# Redesigning an antibody Fv against HypA

The target was HypA, a hydrogenase maturation factor from a Nitrospinota bacterium. Its site combined a helical surface with neighboring strands and loops.

Target sequence: MHELAVAQSMMAVVMENAAANNAKKITRIELVVGKLAGVVPDALRFCFETLKEETIAKDAALIIHEVAATAHCATCNLEREVGLYDYFCPTCEGPVFPKGGDELNVKDIEIE

Starting Fv: VH: QVQLQESGPGLVKPSETLSLTCTVSGYSDITQFYFGWIRQPPGKGLEWIGSIFTGGSTNYNPSLKTRVTISVDTSKNQFSLKLSSVTAADTAVYYCARLSRSAHNLANLTGMAFDIWGQGTMVTVSS VL: QSALTQPPSASGSPGQSVTISCTGTSSDLGDDNSVSWYQQHPGKAPKLMIYEDSKRPSGVPDRFSGSKSGNTASLTVSGLQAEDEADYYCSSLTDSGVWVFGGGTKLTVL

Structure prediction before any mutation:
Amino acid sequence: MHELAVAQSMMAVVMENAAANNAKKITRIELVVGKLAGVVPDALRFCFETLKEETIAKDAALIIHEVAATAHCATCNLEREVGLYDYFCPTCEGPVFPKGGDELNVKDIEIE
Amino acid sequence: QVQLQESGPGLVKPSETLSLTCTVSGYSDITQFYFGWIRQPPGKGLEWIGSIFTGGSTNYNPSLKTRVTISVDTSKNQFSLKLSSVTAADTAVYYCARLSRSAHNLANLTGMAFDIWGQGTMVTVSS
Amino acid sequence: QSALTQPPSASGSPGQSVTISCTGTSSDLGDDNSVSWYQQHPGKAPKLMIYEDSKRPSGVPDRFSGSKSGNTASLTVSGLQAEDEADYYCSSLTDSGVWVFGGGTKLTVL
């Protein structure tokens, strides 16, 4: 499952950083998840809740910051938010090409 | 500060099971980390045997999959390799290693690398 | 052929630059398959030199650089020094979830 692999990679990164800082507990994990990253936030959260058990992250809050992509339509001279599969301008039906929104990273962790 | 150290018998008889342990120091708990086993026959290149996400799943080289088991003992901060039905072709230096990746690119699922290696242990398969 | 192909040897004089290539199929070393590079001195464990195609771990000198274009990755060692004499391996995680290594390149400093 894609979200499980992402969650496992997130946990490994978080645990390595916590160990490097001699943390005893992880209290908060902040992620940035682009809407075009191909990851469902609710599924990712479910995987995290399972993986955190019996770790120093067991009581950590997971904060997911969703980030939209934008697309430019040269015909309409518009920037707009787009989702997965939004390939055409809603005004002129010309093609648009998304920018950004593919982020998937650990922004911050809080430790004790 | 993190160190990996292989241990186990240096000599194994044909048809028996090769069994190695990797002891991980520098962590209080090795749960939720990626580790792997790699081997190198004398004078030859590197071959991946398998990897484990501790507390989760294993992934094995298809050429070895029917003979290999990787497991973890979190109480001892150890993970292990068992390779059954060995032959002379299994004679090699065996390494354990940590797989790691950047926090800034979780979308790159193939972006892991073996960043910390044990010193290696030679295993000879001989009657 | 899922193996990564490297030249068996490379050489250069002190202070020169040498580039080692690593070629695979699109499923083994294409756009979705990051490359890593390892240095191995005789009798020693491999050491990670490059990950994610071009990134250096802490402690690796910036005279080591990596790139990837198409299905070919390159490791460049500039300002060659005697201690750079070693075997070099490329590696990737393939589309089938298998780790593969190149056959290795013996780098000689003349």

The helices included target S9, M11, M15, E16 and L51, while target L104 to V106 lay on a strand. HC and LC denote the binder's heavy and light chains, each numbered sequentially. All structures were modeled, and the effects on binding were computed estimates, never tested experimentally.

## Trial 1

HC F53Y+S102L changed a CDR-H2 ring lying against target Q8 and a CDR-H3 serine grazing target V13. The variant was far inferior to the start by the score and could not be placed reliably. Either the added hydroxyl or the bulkier leucine may have been responsible.

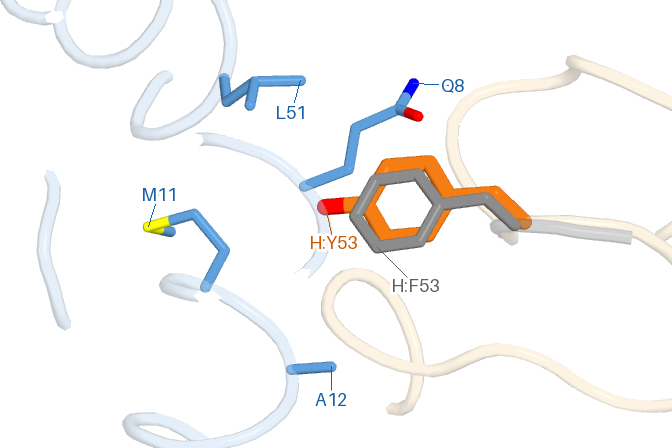
HC F53Y overlaid on the earlier pose near target Q8, M11, A12 and L51, with the old side chain gray, the new orange and the target blue. Each close-up shows one of several predicted models, with close polar atoms joined by dashes; only those that persist from model to model count as bonds in the text.

## Trial 2

In HC Q32F+A107S, the original CDR-H1 glutamine touched target M11, M15, L51 and T55, and the CDR-H3 alanine touched target L104. The pair was predicted to be beneficial and became the incumbent.

HC F32 kept those neighbors but gave up a hydrogen bond to the target L51 backbone. HC S107 only brushed target L104, while HC L106 gained contacts with target V6 and V106. A phenyl ring plausibly suited the methionine-rich patch better than an amide, although neither change was tested alone.

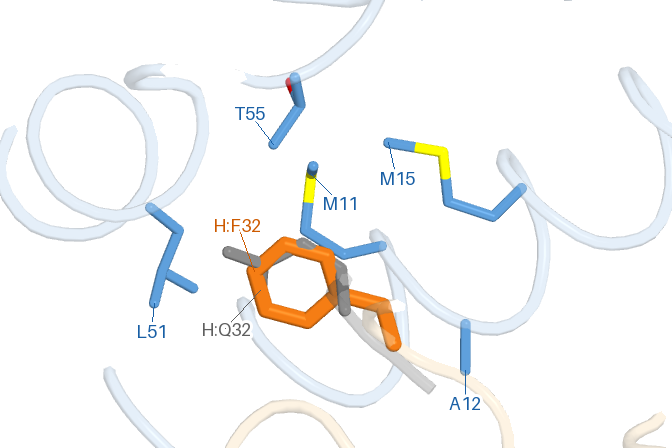
HC Q32F with target M11, A12, M15, L51 and T55.

## Trial 3

HC R101I+L106Y replaced two CDR-H3 residues: an arginine against target V13, and a leucine between the target's helix (V6, S9, M10) and strand (L104 to V106). This was a much poorer predicted binder, with no dependable pose. Tyrosine may have been too large for that groove.

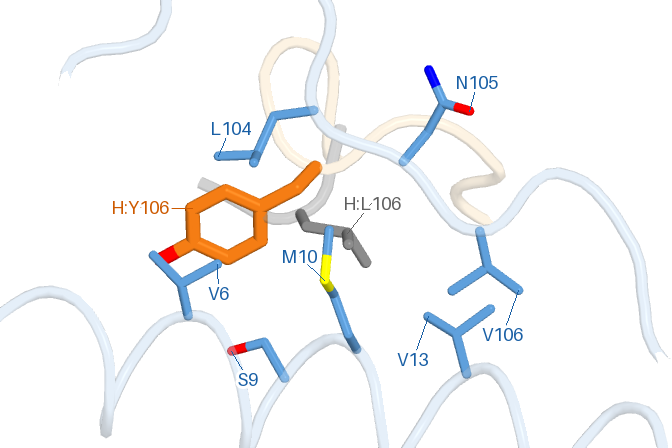
HC L106Y among target V6, S9, M10 and L104 to V106.

## Trial 4

HC H104K+T110H altered a CDR-H3 histidine skimming target L104 and N105, and a threonine without lasting contact. The pair was predicted to be neutral and was not kept. Lysine remained peripheral and HC H110 stayed unengaged, consistent with that result.

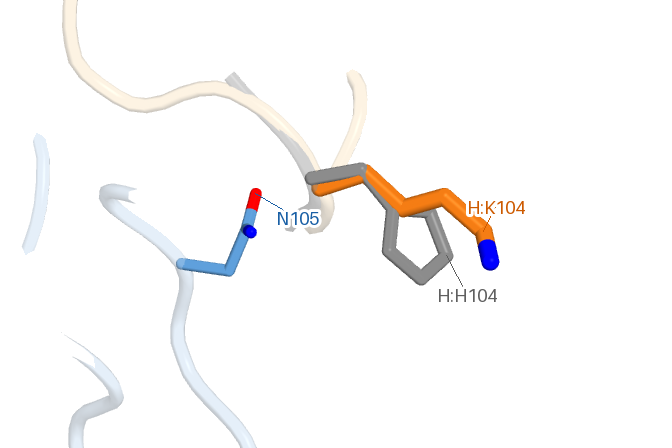
HC H104K beside target N105.

## Trial 5

Before HC Y27V+N105W, the CDR-H1 tyrosine rested on target A19 and the CDR-H3 asparagine lightly touched target L104. The changes were expected to reduce affinity sharply. No convincing complex emerged, leaving the lost ring and the added tryptophan bulk both suspect.

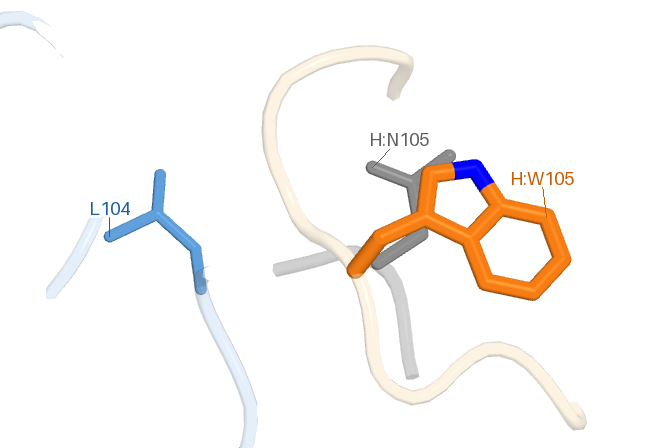
HC N105W beside target L104.

## Trial 6

HC F32I+Y34R removed two CDR-H1 rings, one on the target M11/M15/L51 patch and one on target A12. The variant was greatly inferior by the score, and its placement was uncertain. Isoleucine may have covered the patch poorly, or arginine may have brought charge against a nonpolar surface.

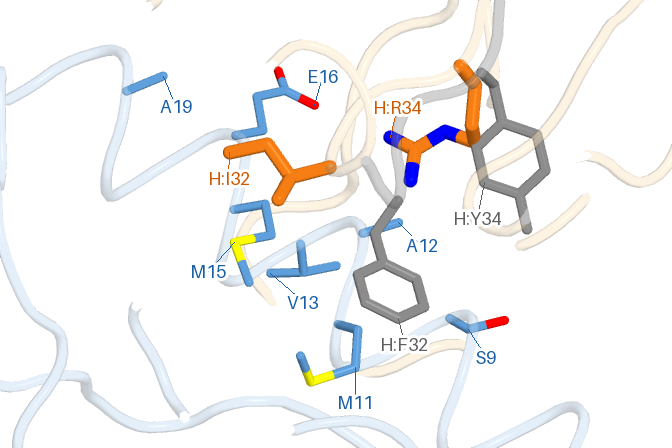
HC F32I+Y34R overlaid on the earlier pose near target M11, A12, M15 and E16.

## Trial 7

HC H104L+L106V changed the histidine bordering the target strand and the leucine in the helix–strand groove. The prediction was deleterious. HC V106 no longer reached target V106, whose backbone hydrogen bond shifted from HC A103 to HC L104, and HC R98 lost its packing against target E16. The shorter valine probably underfilled the groove.

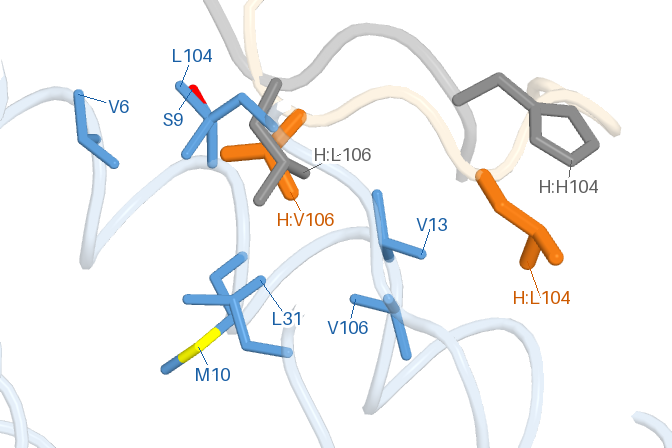
HC H104L+L106V with target V6, M10, L31, L104 and V106.

## Trial 8

HC H104K+G111N revisited the histidine near target L104 and N105, alongside a CDR-H3 glycine with no stable contact. This better predicted binder became the incumbent.

HC K104 now lay against target N105, and HC N105 gained backbone hydrogen bonds involving target L104 and N105. HC N111 stayed off the target. Since the same lysine appeared in neutral trial 4, HC N111 may have helped shape the loop, or HC T110H may have masked a benefit earlier.

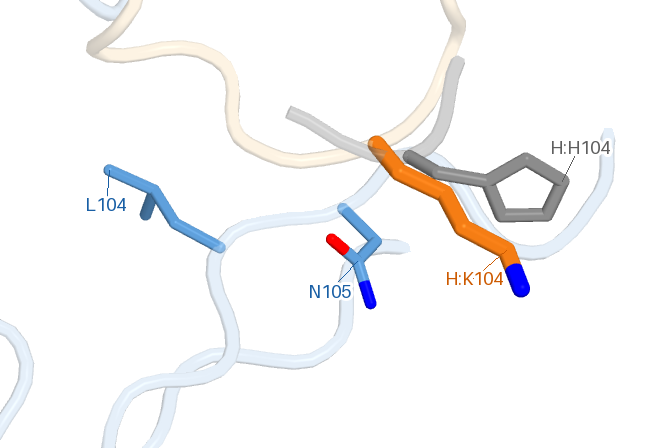
HC H104K with target L104 and N105.

## Trial 9

HC R98N+R101Y replaced two CDR-H3 arginines, the first salt-bridged to target E16, the second against target S9 and V13. Predicted affinity fell steeply, and no pose was trustworthy. Losing the charge partner of target E16 was a plausible contributor.

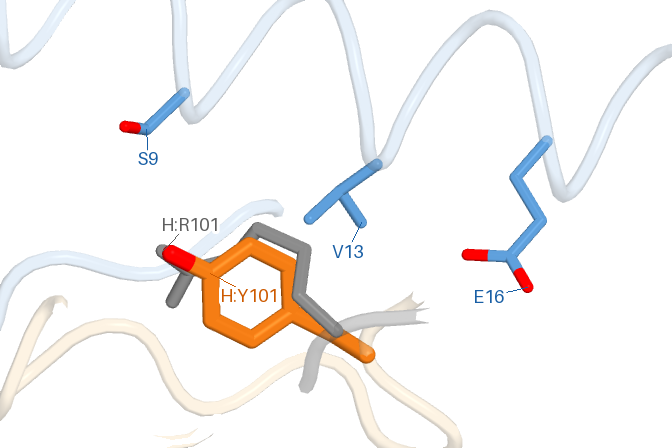
HC R101Y near target S9, V13 and E16.

## Trial 10

HC F33L+S100G altered a CDR-H1 ring touching target M15 and E16, and a CDR-H3 serine hydrogen-bonded to that glutamate. The variant was inferior by the score. HC L33 retained only target M15. Target E16 gained a backbone hydrogen bond from HC R101 but lost the serine bond and the HC R98 salt bridge, probably an unfavorable exchange.

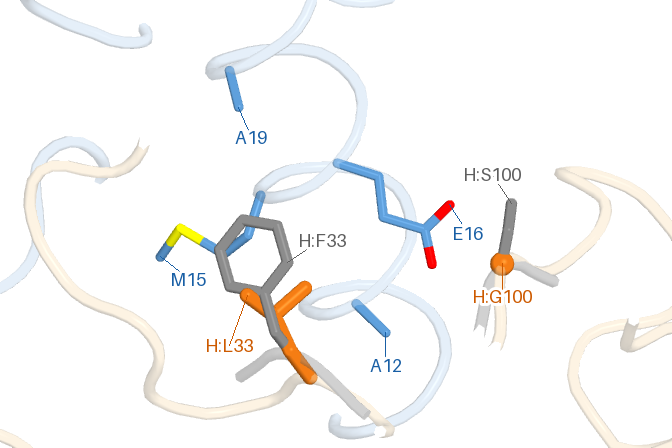
HC F33L+S100G with target A12, M15, E16 and A19.

## Trial 11

In CDR-H3, HC L99R+S107L changed a leucine without steady contact and the serine brushing target L104. The pair was predicted to be strongly deleterious.

HC L107 reached target H2, V6 and L104, and CDR-H1 gained contacts with target A23 and I56. However, HC Y34 and R98 lost their packing, and HC A103 its backbone bond. The new side chains may have shifted the Fv off these anchors.

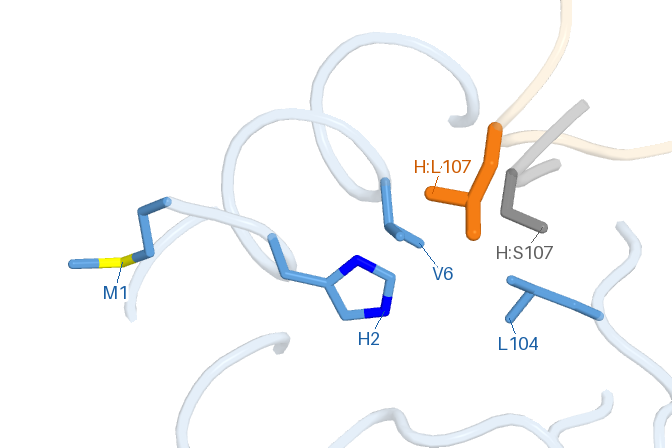
HC S107L with target M1, H2, V6 and L104.

## Trial 12

HC R101H+A103L replaced the arginine on target S9 and V13, and the CDR-H3 alanine whose backbone paired with target V106. A far poorer predicted binder resulted, without a credible pose. Histidine may have lacked arginine's reach and charge, or leucine may have crowded the loop.

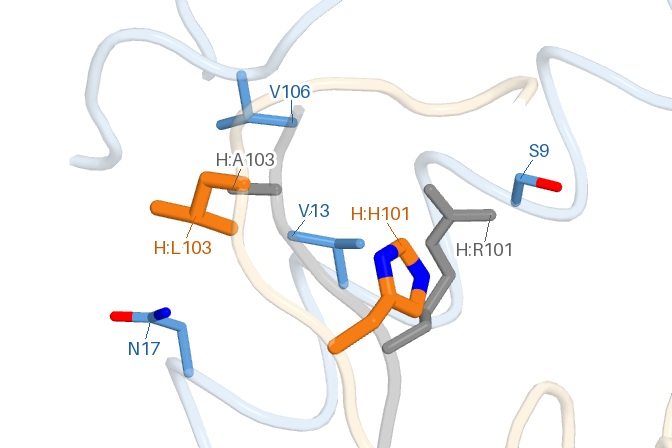
HC R101H+A103L near target S9, V13, N17 and V106.

## Trial 13

HC F53P+S107N changed the ring on target Q8 and the serine beside target L104. Expected affinity was essentially unchanged, so the incumbent stayed.

Proline made no steady contact, HC N107 met target L104, and HC Y27 gained target A18, N22 and A23. These gains perhaps offset HC R98 and R101 losing target E16 and V13, respectively. The HC F53 ring appeared dispensable here.

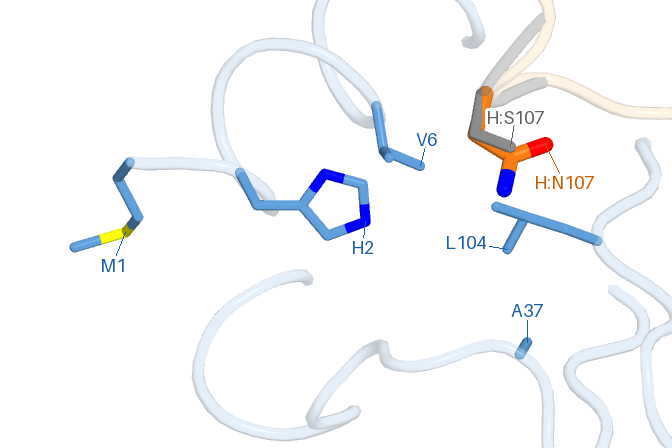
HC S107N with target M1, H2, V6, A37 and L104.

## Trial 14

HC A103L + LC D95S altered the alanine bonded to target V106 and a CDR-L3 aspartate with no persistent contact. The variant was markedly inferior by the score. Leucine kept the backbone bond and added packing against target V13, so the contacts did not explain the drop.

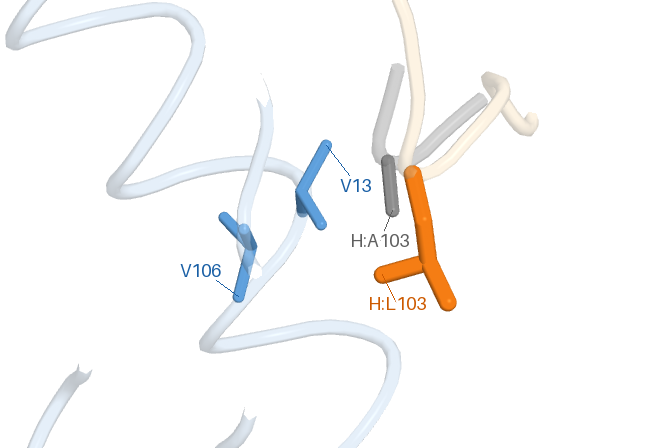
HC A103L with target V13 and V106.

## Trial 15

In CDR-H1, HC S28P+F33A replaced a serine grazing target I56 and the ring on target M15 and E16. The pair was expected to enhance affinity and became the incumbent.

HC P28 nestled against target A19 and I56, while HC A33 made no lasting contact. Proline may have supplied nonpolar packing and stiffened the loop. Tolerance of the missing ring suggested, without proving, that HC S100G was the costlier change in trial 10.

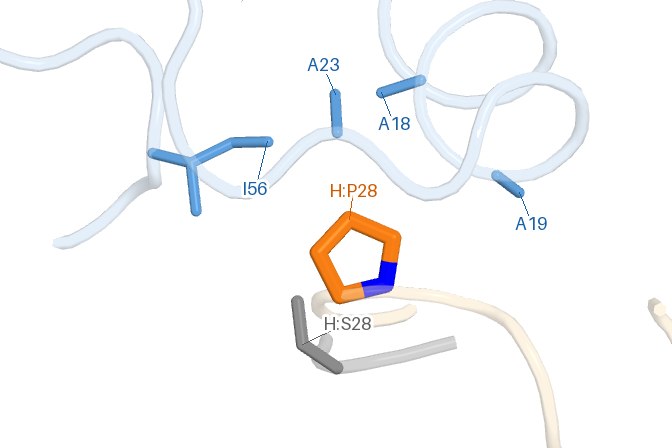
HC S28P with target A18, A19, A23 and I56.

## Trial 16

HC Y27L+L106Y changed the tyrosine now touching target M15 and A19, and the groove-filling leucine. The pair was predicted to be severely deleterious and gave no reliable pose. As in trial 3, tyrosine may have overfilled the groove, but again it had a companion change.

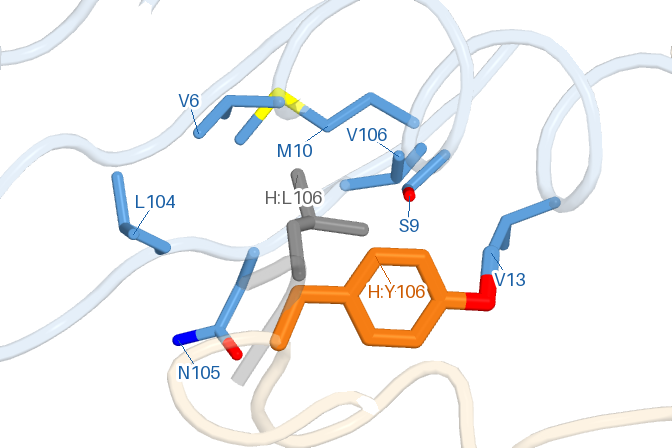
HC L106Y among target V6, M10, V13 and L104 to V106.

## Final design and lessons

The best design came from trial 15 and carried HC S28P+Q32F+F33A+H104K+A107S+G111N. It was a far better predicted binder than the start, with an interface modeled at moderate confidence.

Final Fv: VH: QVQLQESGPGLVKPSETLSLTCTVSGYPDITFAYFGWIRQPPGKGLEWIGSIFTGGSTNYNPSLKTRVTISVDTSKNQFSLKLSSVTAADTAVYYCARLSRSAKNLSNLTNMAFDIWGQGTMVTVSS VL: QSALTQPPSASGSPGQSVTISCTGTSSDLGDDNSVSWYQQHPGKAPKLMIYEDSKRPSGVPDRFSGSKSGNTASLTVSGLQAEDEADYYCSSLTDSGVWVFGGGTKLTVL

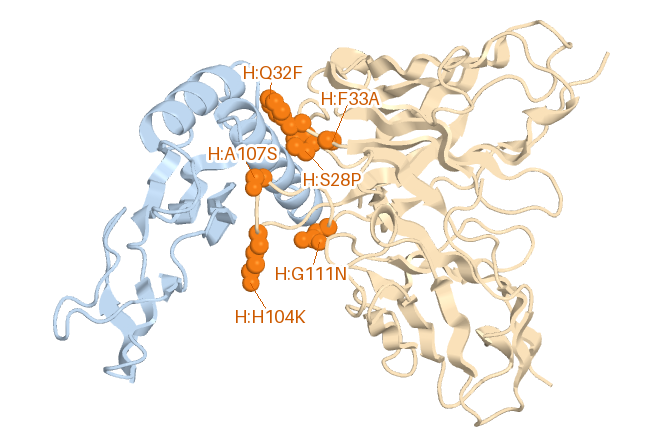
The final complex, with HypA pale blue, the Fv pale orange and side chains differing from the start as orange spheres.

The predictions favored nonpolar CDR-H1 packing: phenylalanine at HC 32 on target M11, M15 and L51, proline at HC 28 on target A19 and I56, and tyrosine at HC 27 alongside. Target E16 was best served by a positive charge and a hydrogen-bond donor, HC R98 and S100, although acidic HC D115 remained close to it. In CDR-H3, the models favored backbone pairing of HC A103, N105 and L106 with the target strand, with that leucine filling the adjacent groove.

Because changes came in pairs, the cautions remained inferences. The predictions disfavored resizing HC L106, enlarging HC A103, replacing HC R101 or Y27, and stripping target E16 of its polar partners. Extra contacts alone did not make a better predicted binder.